# Side-chain swaps at an antibody interface with a VOC family protein

The binder, an antibody Fv, covers a surface of strands, short helical stretches and a glycine-rich loop, where aromatic side chains lie among charged ones. The target is a VOC family protein from Alphaproteobacteria, possibly a single domain of it.

Target sequence: MLGVALLKVPVTDIDHAVAFYEEALGLAARFVAAEYGWAQLDGASVAIALYVPGRGGGDRSPGGSVDFHLSHDRLDELLSTVRRAAPDAAIHDNDDGSRSLEFTDPDGNSIKVMQRG

Starting design: VH: EVQLVESGGGLVKPGGSLRLSCAASGYEVEEGVAHWVRQAPGKGLEWIGYIFLFLNVLHYNEKFKTRFTISVDKAKNSAYLQMNSLRAEDTAVYYCTRHHDRGRGLQYWGQGTLVTVSS VL: DIQMTQSPSSLSASVGDRVTITCRASEDISKKLAWYQQKPGKVPKLLIYDASTLHTGVPSRFSGTGSGTDYTLTISSLQPEDVATYFCQQRGSDARTFGQGTKLEIK

Residues are numbered sequentially along each chain, not by an antibody numbering scheme. All structures and outcomes here come from computation, and no affinity has been measured.

At the start, heavy-chain Val33, His35, Tyr50, Phe52 and His99 surround target Tyr36, while heavy-chain Phe54 and Leu55 rest on target Trp38. Salt bridges reach target Asp15, Glu35 and Arg55. Each mutant is built from and compared with the working design, the best one so far.

## The aromatic patch and the adjoining loop

Next to the starting design, the heavy-chain Phe54→Thr mutant is predicted to bind better. Phenylalanine lies against target Leu6, Phe31, Trp38 and Gln40, whereas threonine reaches only Trp38. The backbone of heavy-chain Gly105 gains a hydrogen bond to target Glu35, although heavy-chain His99 loses its hydrogen bond to target Tyr36 and heavy-chain Arg102 its salt bridge to target Asp15. The smaller side chain may let the loops settle differently, but the contacts alone do not explain the gain. Thr54 enters the working design.

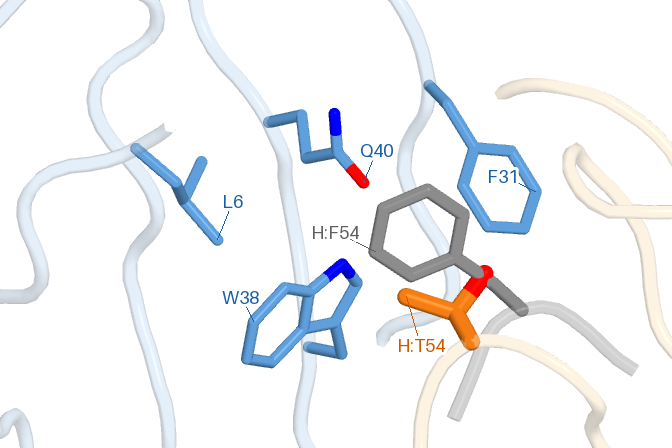
Heavy-chain Phe54→Thr beside target Leu6, Phe31, Trp38 and Gln40, with the old side chain gray, the new one orange and target residues blue. In every panel, a dashed line is a polar contact in that particular model; the text counts only contacts that most of the models share.

Following heavy-chain Val33→Tyr, the complex shows severely impaired binding in the prediction. Valine sits against target Tyr36, and the mutant cannot be placed reliably on the target. A large ring probably crowds a space suited to a compact side chain.

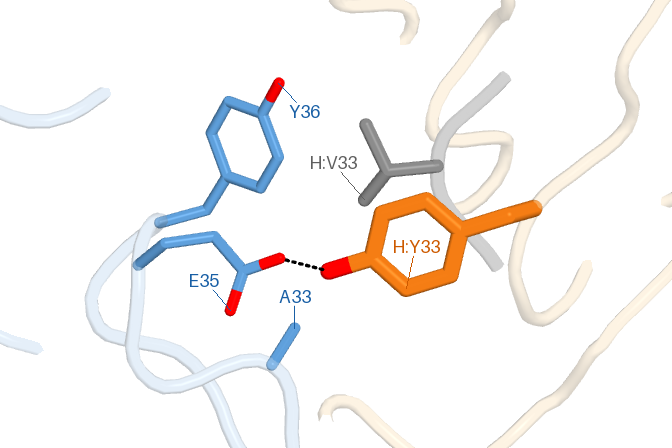
Heavy-chain Val33→Tyr near target Ala33, Glu35 and Tyr36.

Judged against the working design, heavy-chain Val57→Lys confers weaker predicted binding. Valine only grazes target Arg55 and Gly56. Lysine forms a hydrogen bond to the Arg55 backbone, and heavy-chain Glu31 gains contact with target Arg30. Placing a positive charge near an arginine may cost more than the new bond returns.

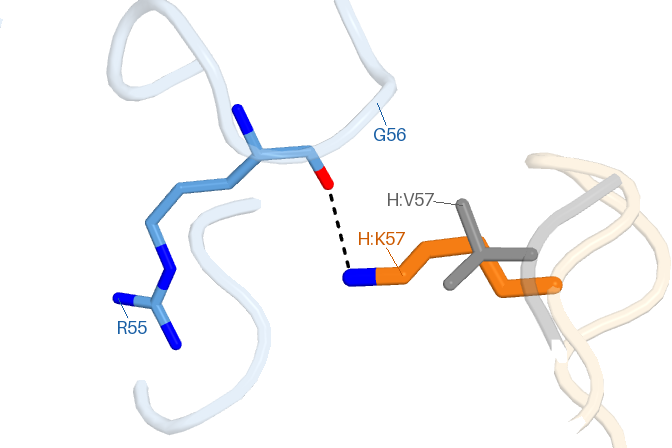
Heavy-chain Val57→Lys beside target Arg55 and Gly56.

Heavy-chain Phe52→Tyr + light-chain Asp94→Gln is expected to make a far looser binder, and no dependable pose emerges. Phe52 nestles among target Phe31, Ala33, Tyr36 and Trp38, where an added hydroxyl may be hard to accommodate. Glutamine also removes the charge that pairs Asp94 with target Arg55. Either swap could be responsible.

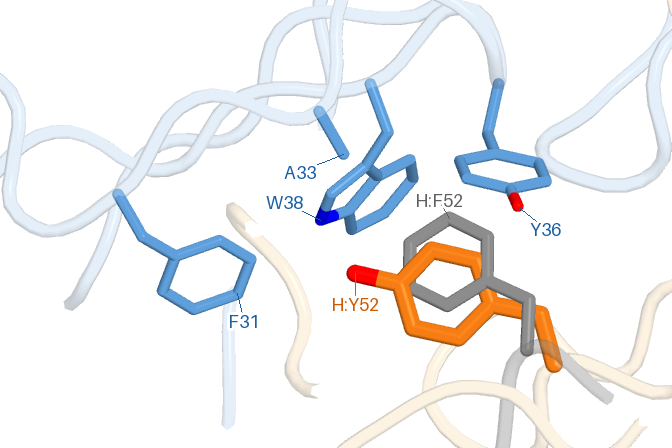
Heavy-chain Phe52→Tyr among target Phe31, Ala33, Tyr36 and Trp38.

Heavy-chain Thr54→Ala + Leu55→Thr seems to diminish modelled affinity. Both positions still touch target Trp38, but Thr55 no longer reaches target Gly57. Heavy-chain Phe52 leaves target Phe31, heavy-chain Arg104 loses its salt bridge to target Asp15, and the new Gly105 hydrogen bond disappears. Heavy-chain His99 regains its bond to target Tyr36 and heavy-chain Val57 settles on target Gly56, apparently without compensating. Shortening both neighbours may leave this edge too thinly covered.

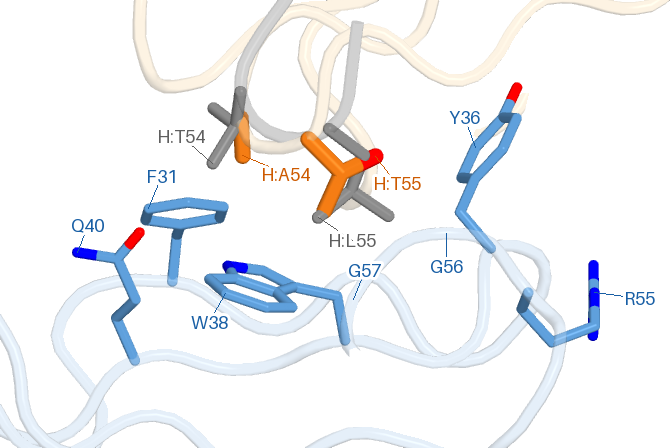
Heavy-chain Thr54→Ala + Leu55→Thr near target Phe31, Trp38 and Arg55 to Gly57.

## The residues around target Tyr36

Next to the working design, the heavy-chain Tyr50→Arg + Gly105→Asn mutant is predicted to bind far worse, with no credible placement on the target. Arginine replaces a ring that lies against target Tyr36 with a flexible, charged chain. Asparagine adds bulk where the glycine backbone bonds to target Glu35. The two effects cannot be separated.

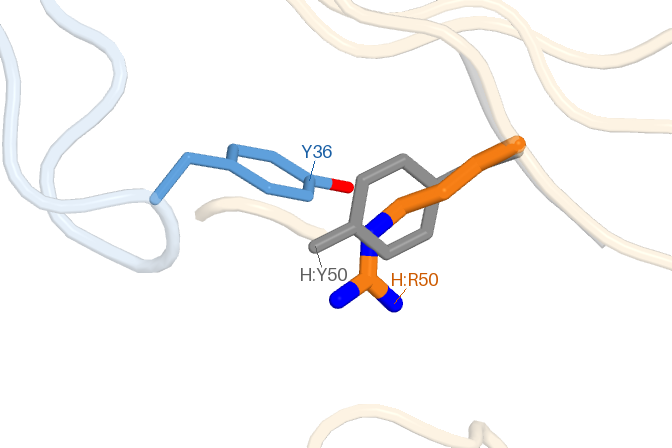
Heavy-chain Tyr50→Arg beside target Tyr36, with the mutant laid onto the earlier design's pose.

Following heavy-chain Phe52→Trp + light-chain Arg96→Gln, computed binding is greatly impaired and the pose becomes uncertain. Both original residues contact target Tyr36. Tryptophan may be too large for the site that phenylalanine fills, while glutamine shortens and neutralizes the light-chain contact.

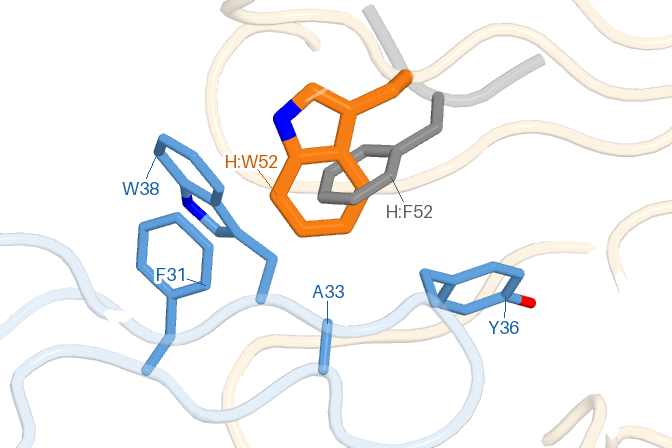
Heavy-chain Phe52→Trp among target Phe31, Ala33, Tyr36 and Trp38.

Heavy-chain Val33→Phe + Phe52→Leu confers much weaker predicted binding than the working design shows, and the model finds no convincing complex. The swaps add a ring on one side of target Tyr36 and remove one on another. Preserving the overall hydrophobic character appears insufficient when the shape changes.

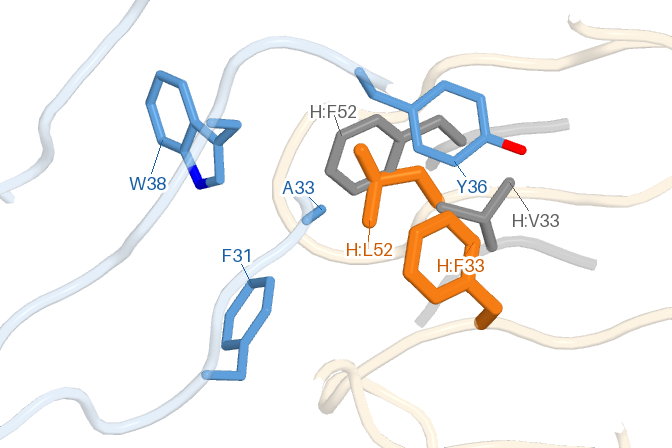
Heavy-chain Val33→Phe + Phe52→Leu near target Phe31, Ala33, Tyr36 and Trp38.

Heavy-chain Val33→Phe + Tyr50→Arg likely makes a far looser binder, according to the model. Both original side chains rest on target Tyr36, and no reliable pose remains. Crowding at position 33 and loss of the ring at 50 are both plausible causes.

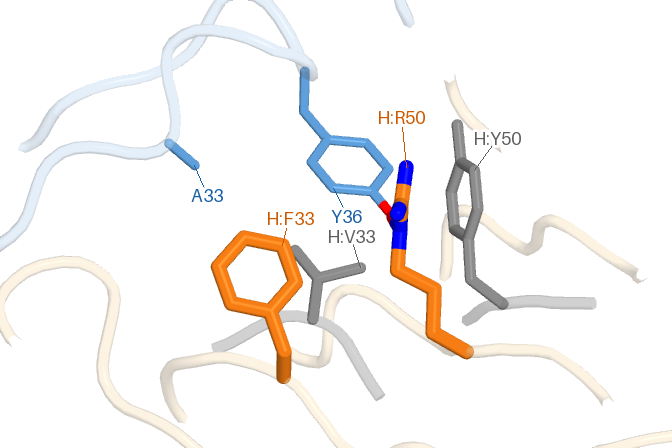
Heavy-chain Val33→Phe + Tyr50→Arg near target Ala33 and Tyr36.

Heavy-chain Phe52→Leu alone seems to reduce computed affinity sharply, leaving the binding mode unresolved. Leucine is hydrophobic but lacks the flat face that phenylalanine offers target Phe31, Ala33, Tyr36 and Trp38. Together with the paired tyrosine and tryptophan swaps, this suggests a site closely fitted to a plain phenyl ring.

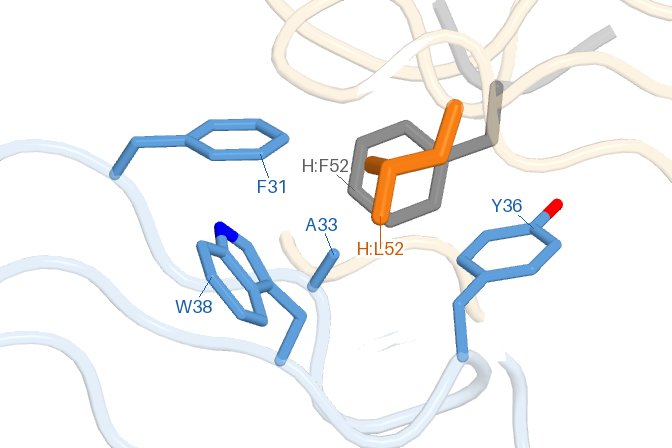
Heavy-chain Phe52→Leu among target Phe31, Ala33, Tyr36 and Trp38.

## The target segment from Arg30 to Tyr36

Next to the working design, the heavy-chain Glu31→Gln + His100→Ser mutant is predicted to bind far better. Glutamine gives up a salt bridge to target Arg30 and instead lies along Arg30 and Phe31. Position 100 only brushes target Val32, before and after. Heavy-chain Arg104 gains contact with target Ala34, heavy-chain Arg102 leaves target Val32, and light-chain Asp50 comes close to the like charge of target Glu35. A neutral amide may suit the neighbouring ring, and serine may give CDR-H3 room to adjust, but neither swap is tested alone. Both join Thr54 in the working design.

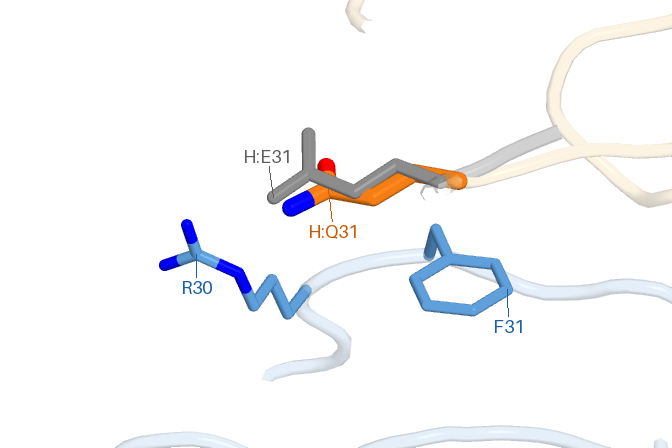
Heavy-chain Glu31→Gln beside target Arg30 and Phe31.

Following heavy-chain Val33→Tyr + Tyr50→His, the complex shows strongly impaired predicted binding and a shifted pose. Tyr33 touches target Ala33 and Tyr36 and hydrogen-bonds to target Glu35, while His50 bonds to target Tyr36. Light-chain Lys32 also gains a salt bridge to target Asp15. However, heavy-chain His35 and His99 lose their hold on Tyr36, and heavy-chain Gly103 loses its backbone bond to target Val32. The new contacts appear to displace more valuable ones.

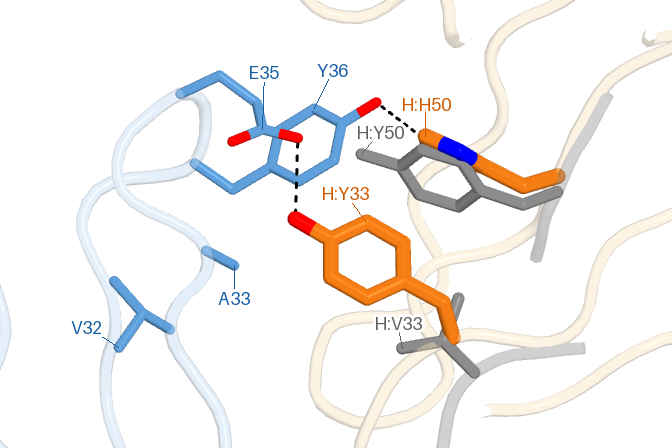
Heavy-chain Val33→Tyr + Tyr50→His near target Val32, Ala33, Glu35 and Tyr36, with the old binder laid onto the new pose.

Judged against the updated working design, heavy-chain Phe52→Leu confers much weaker predicted binding, again without a trustworthy pose. The swaps at heavy-chain positions 31 and 100 evidently do not make up for the missing ring.

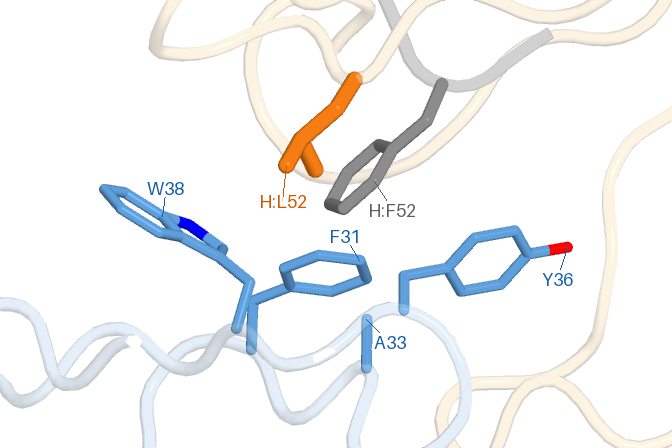
Heavy-chain Phe52→Leu in the updated design, among target Phe31, Ala33, Tyr36 and Trp38.

Heavy-chain Tyr50→His alone is expected to make a far looser binder. Histidine keeps contact with target Tyr36 and adds a hydrogen bond to it, and heavy-chain Leu55 and Val57 now touch that ring too. Yet heavy-chain His35 and His99 again disengage from it, and heavy-chain Gly103 loses its backbone bond to target Glu35. The larger tyrosine ring probably keeps Tyr36 seated against those histidines.

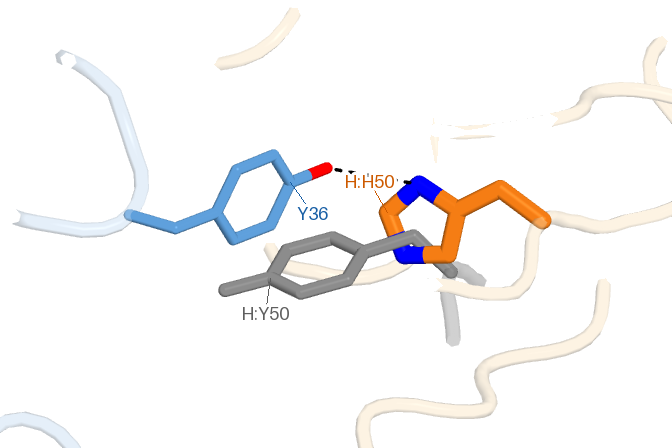
Heavy-chain Tyr50→His beside target Tyr36.

## The margins of the interface

Heavy-chain Asp101→Gly seems to cut modelled affinity steeply. Neither residue makes more than glancing contact with target Val32. Nearby, heavy-chain Gly103 loses its backbone bonds to target Val32 and Glu35, and heavy-chain Arg104 leaves target Ala34. Heavy-chain Arg102 gains contact with target Val32, and light-chain Arg96 with target Tyr36. Aspartate may help hold CDR-H3 in a shape that flexible glycine cannot maintain.

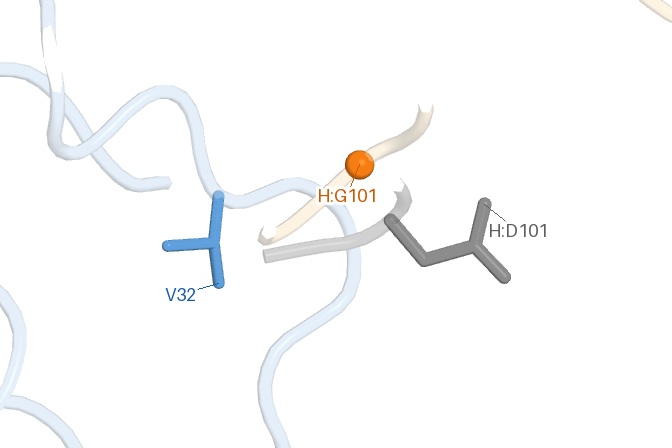
Heavy-chain Asp101→Gly near target Val32.

Next to the working design, the heavy-chain Glu28→Thr + light-chain Asp94→Tyr mutant is predicted to bind far worse. Position 28 has no consistent target contact, and position 94 now only skims target Arg55 with either side chain. The same Gly103 bonds and Arg104 contact disappear, and light-chain Arg96 again moves onto target Tyr36. Local contacts do not explain why these swaps disturb CDR-H3.

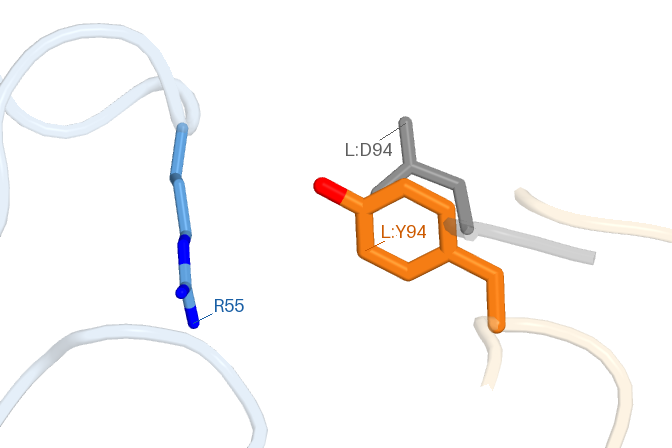
Light-chain Asp94→Tyr near target Arg55.

Following heavy-chain Leu55→Met, the complex shows essentially unchanged binding in the prediction. Methionine keeps the contacts with target Trp38, Gly56 and Gly57 and also reaches target Arg55. This edge seems to accept either sizeable hydrophobic side chain, and the working design retains leucine.

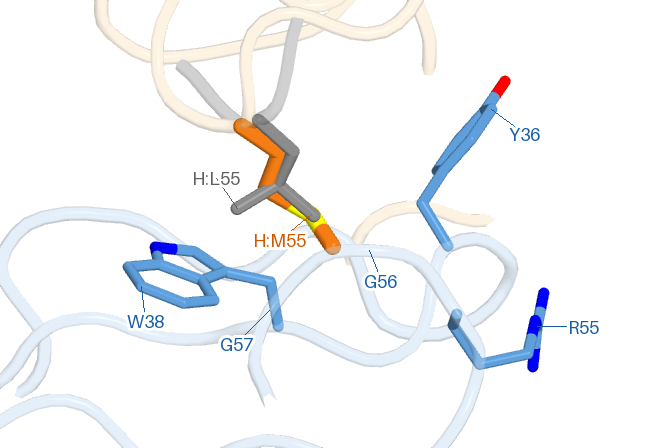
Heavy-chain Leu55→Met near target Tyr36, Trp38 and Arg55 to Gly57.

## The whole interface

The best design overall carries heavy-chain Glu31→Gln + Phe54→Thr + His100→Ser. It is predicted to bind far better than the starting design, although its modelled interface is only moderately certain.

Final design: VH: EVQLVESGGGLVKPGGSLRLSCAASGYEVEQGVAHWVRQAPGKGLEWIGYIFLTLNVLHYNEKFKTRFTISVDKAKNSAYLQMNSLRAEDTAVYYCTRHSDRGRGLQYWGQGTLVTVSS VL: DIQMTQSPSSLSASVGDRVTITCRASEDISKKLAWYQQKPGKVPKLLIYDASTLHTGVPSRFSGTGSGTDYTLTISSLQPEDVATYFCQQRGSDARTFGQGTKLEIK

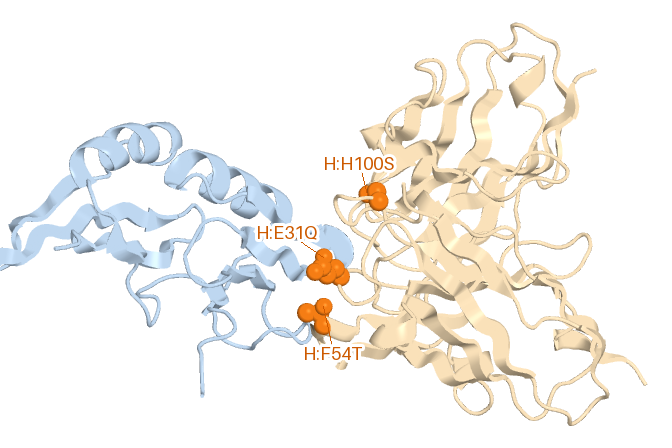
The final complex, with the target pale blue, the binder pale orange and side chains that differ from the start shown as orange spheres.

The predictions favor a close fit around target Tyr36. On the heavy chain, this means compact Val33, aromatic Tyr50 and the plain ring of Phe52, with His35 supplying a hydrogen bond and His99 lying alongside. Near target Trp38, they favor threonine over phenylalanine at heavy-chain 54, and leucine or methionine at 55. Heavy-chain Gln31 and Ser100 are favored as a pair.

The favored CDR-H3 retains Asp101 and binds target Val32, Ala34 and Glu35 through the backbone of Arg102, Gly103 and Gly105. Positive side chains complete the interface, with heavy-chain Arg104 paired to target Asp15 and light-chain Arg91 and Arg96 to target Glu35.

The predictions argue against rings at heavy-chain 33, the replacements tried at 50 and 52, lysine at 57, glycine at 101, and shortening 54 and 55 together. They also caution against treating marginal residues as free to change, or accepting a new hydrogen bond that unsettles target Tyr36 or the CDR-H3 backbone.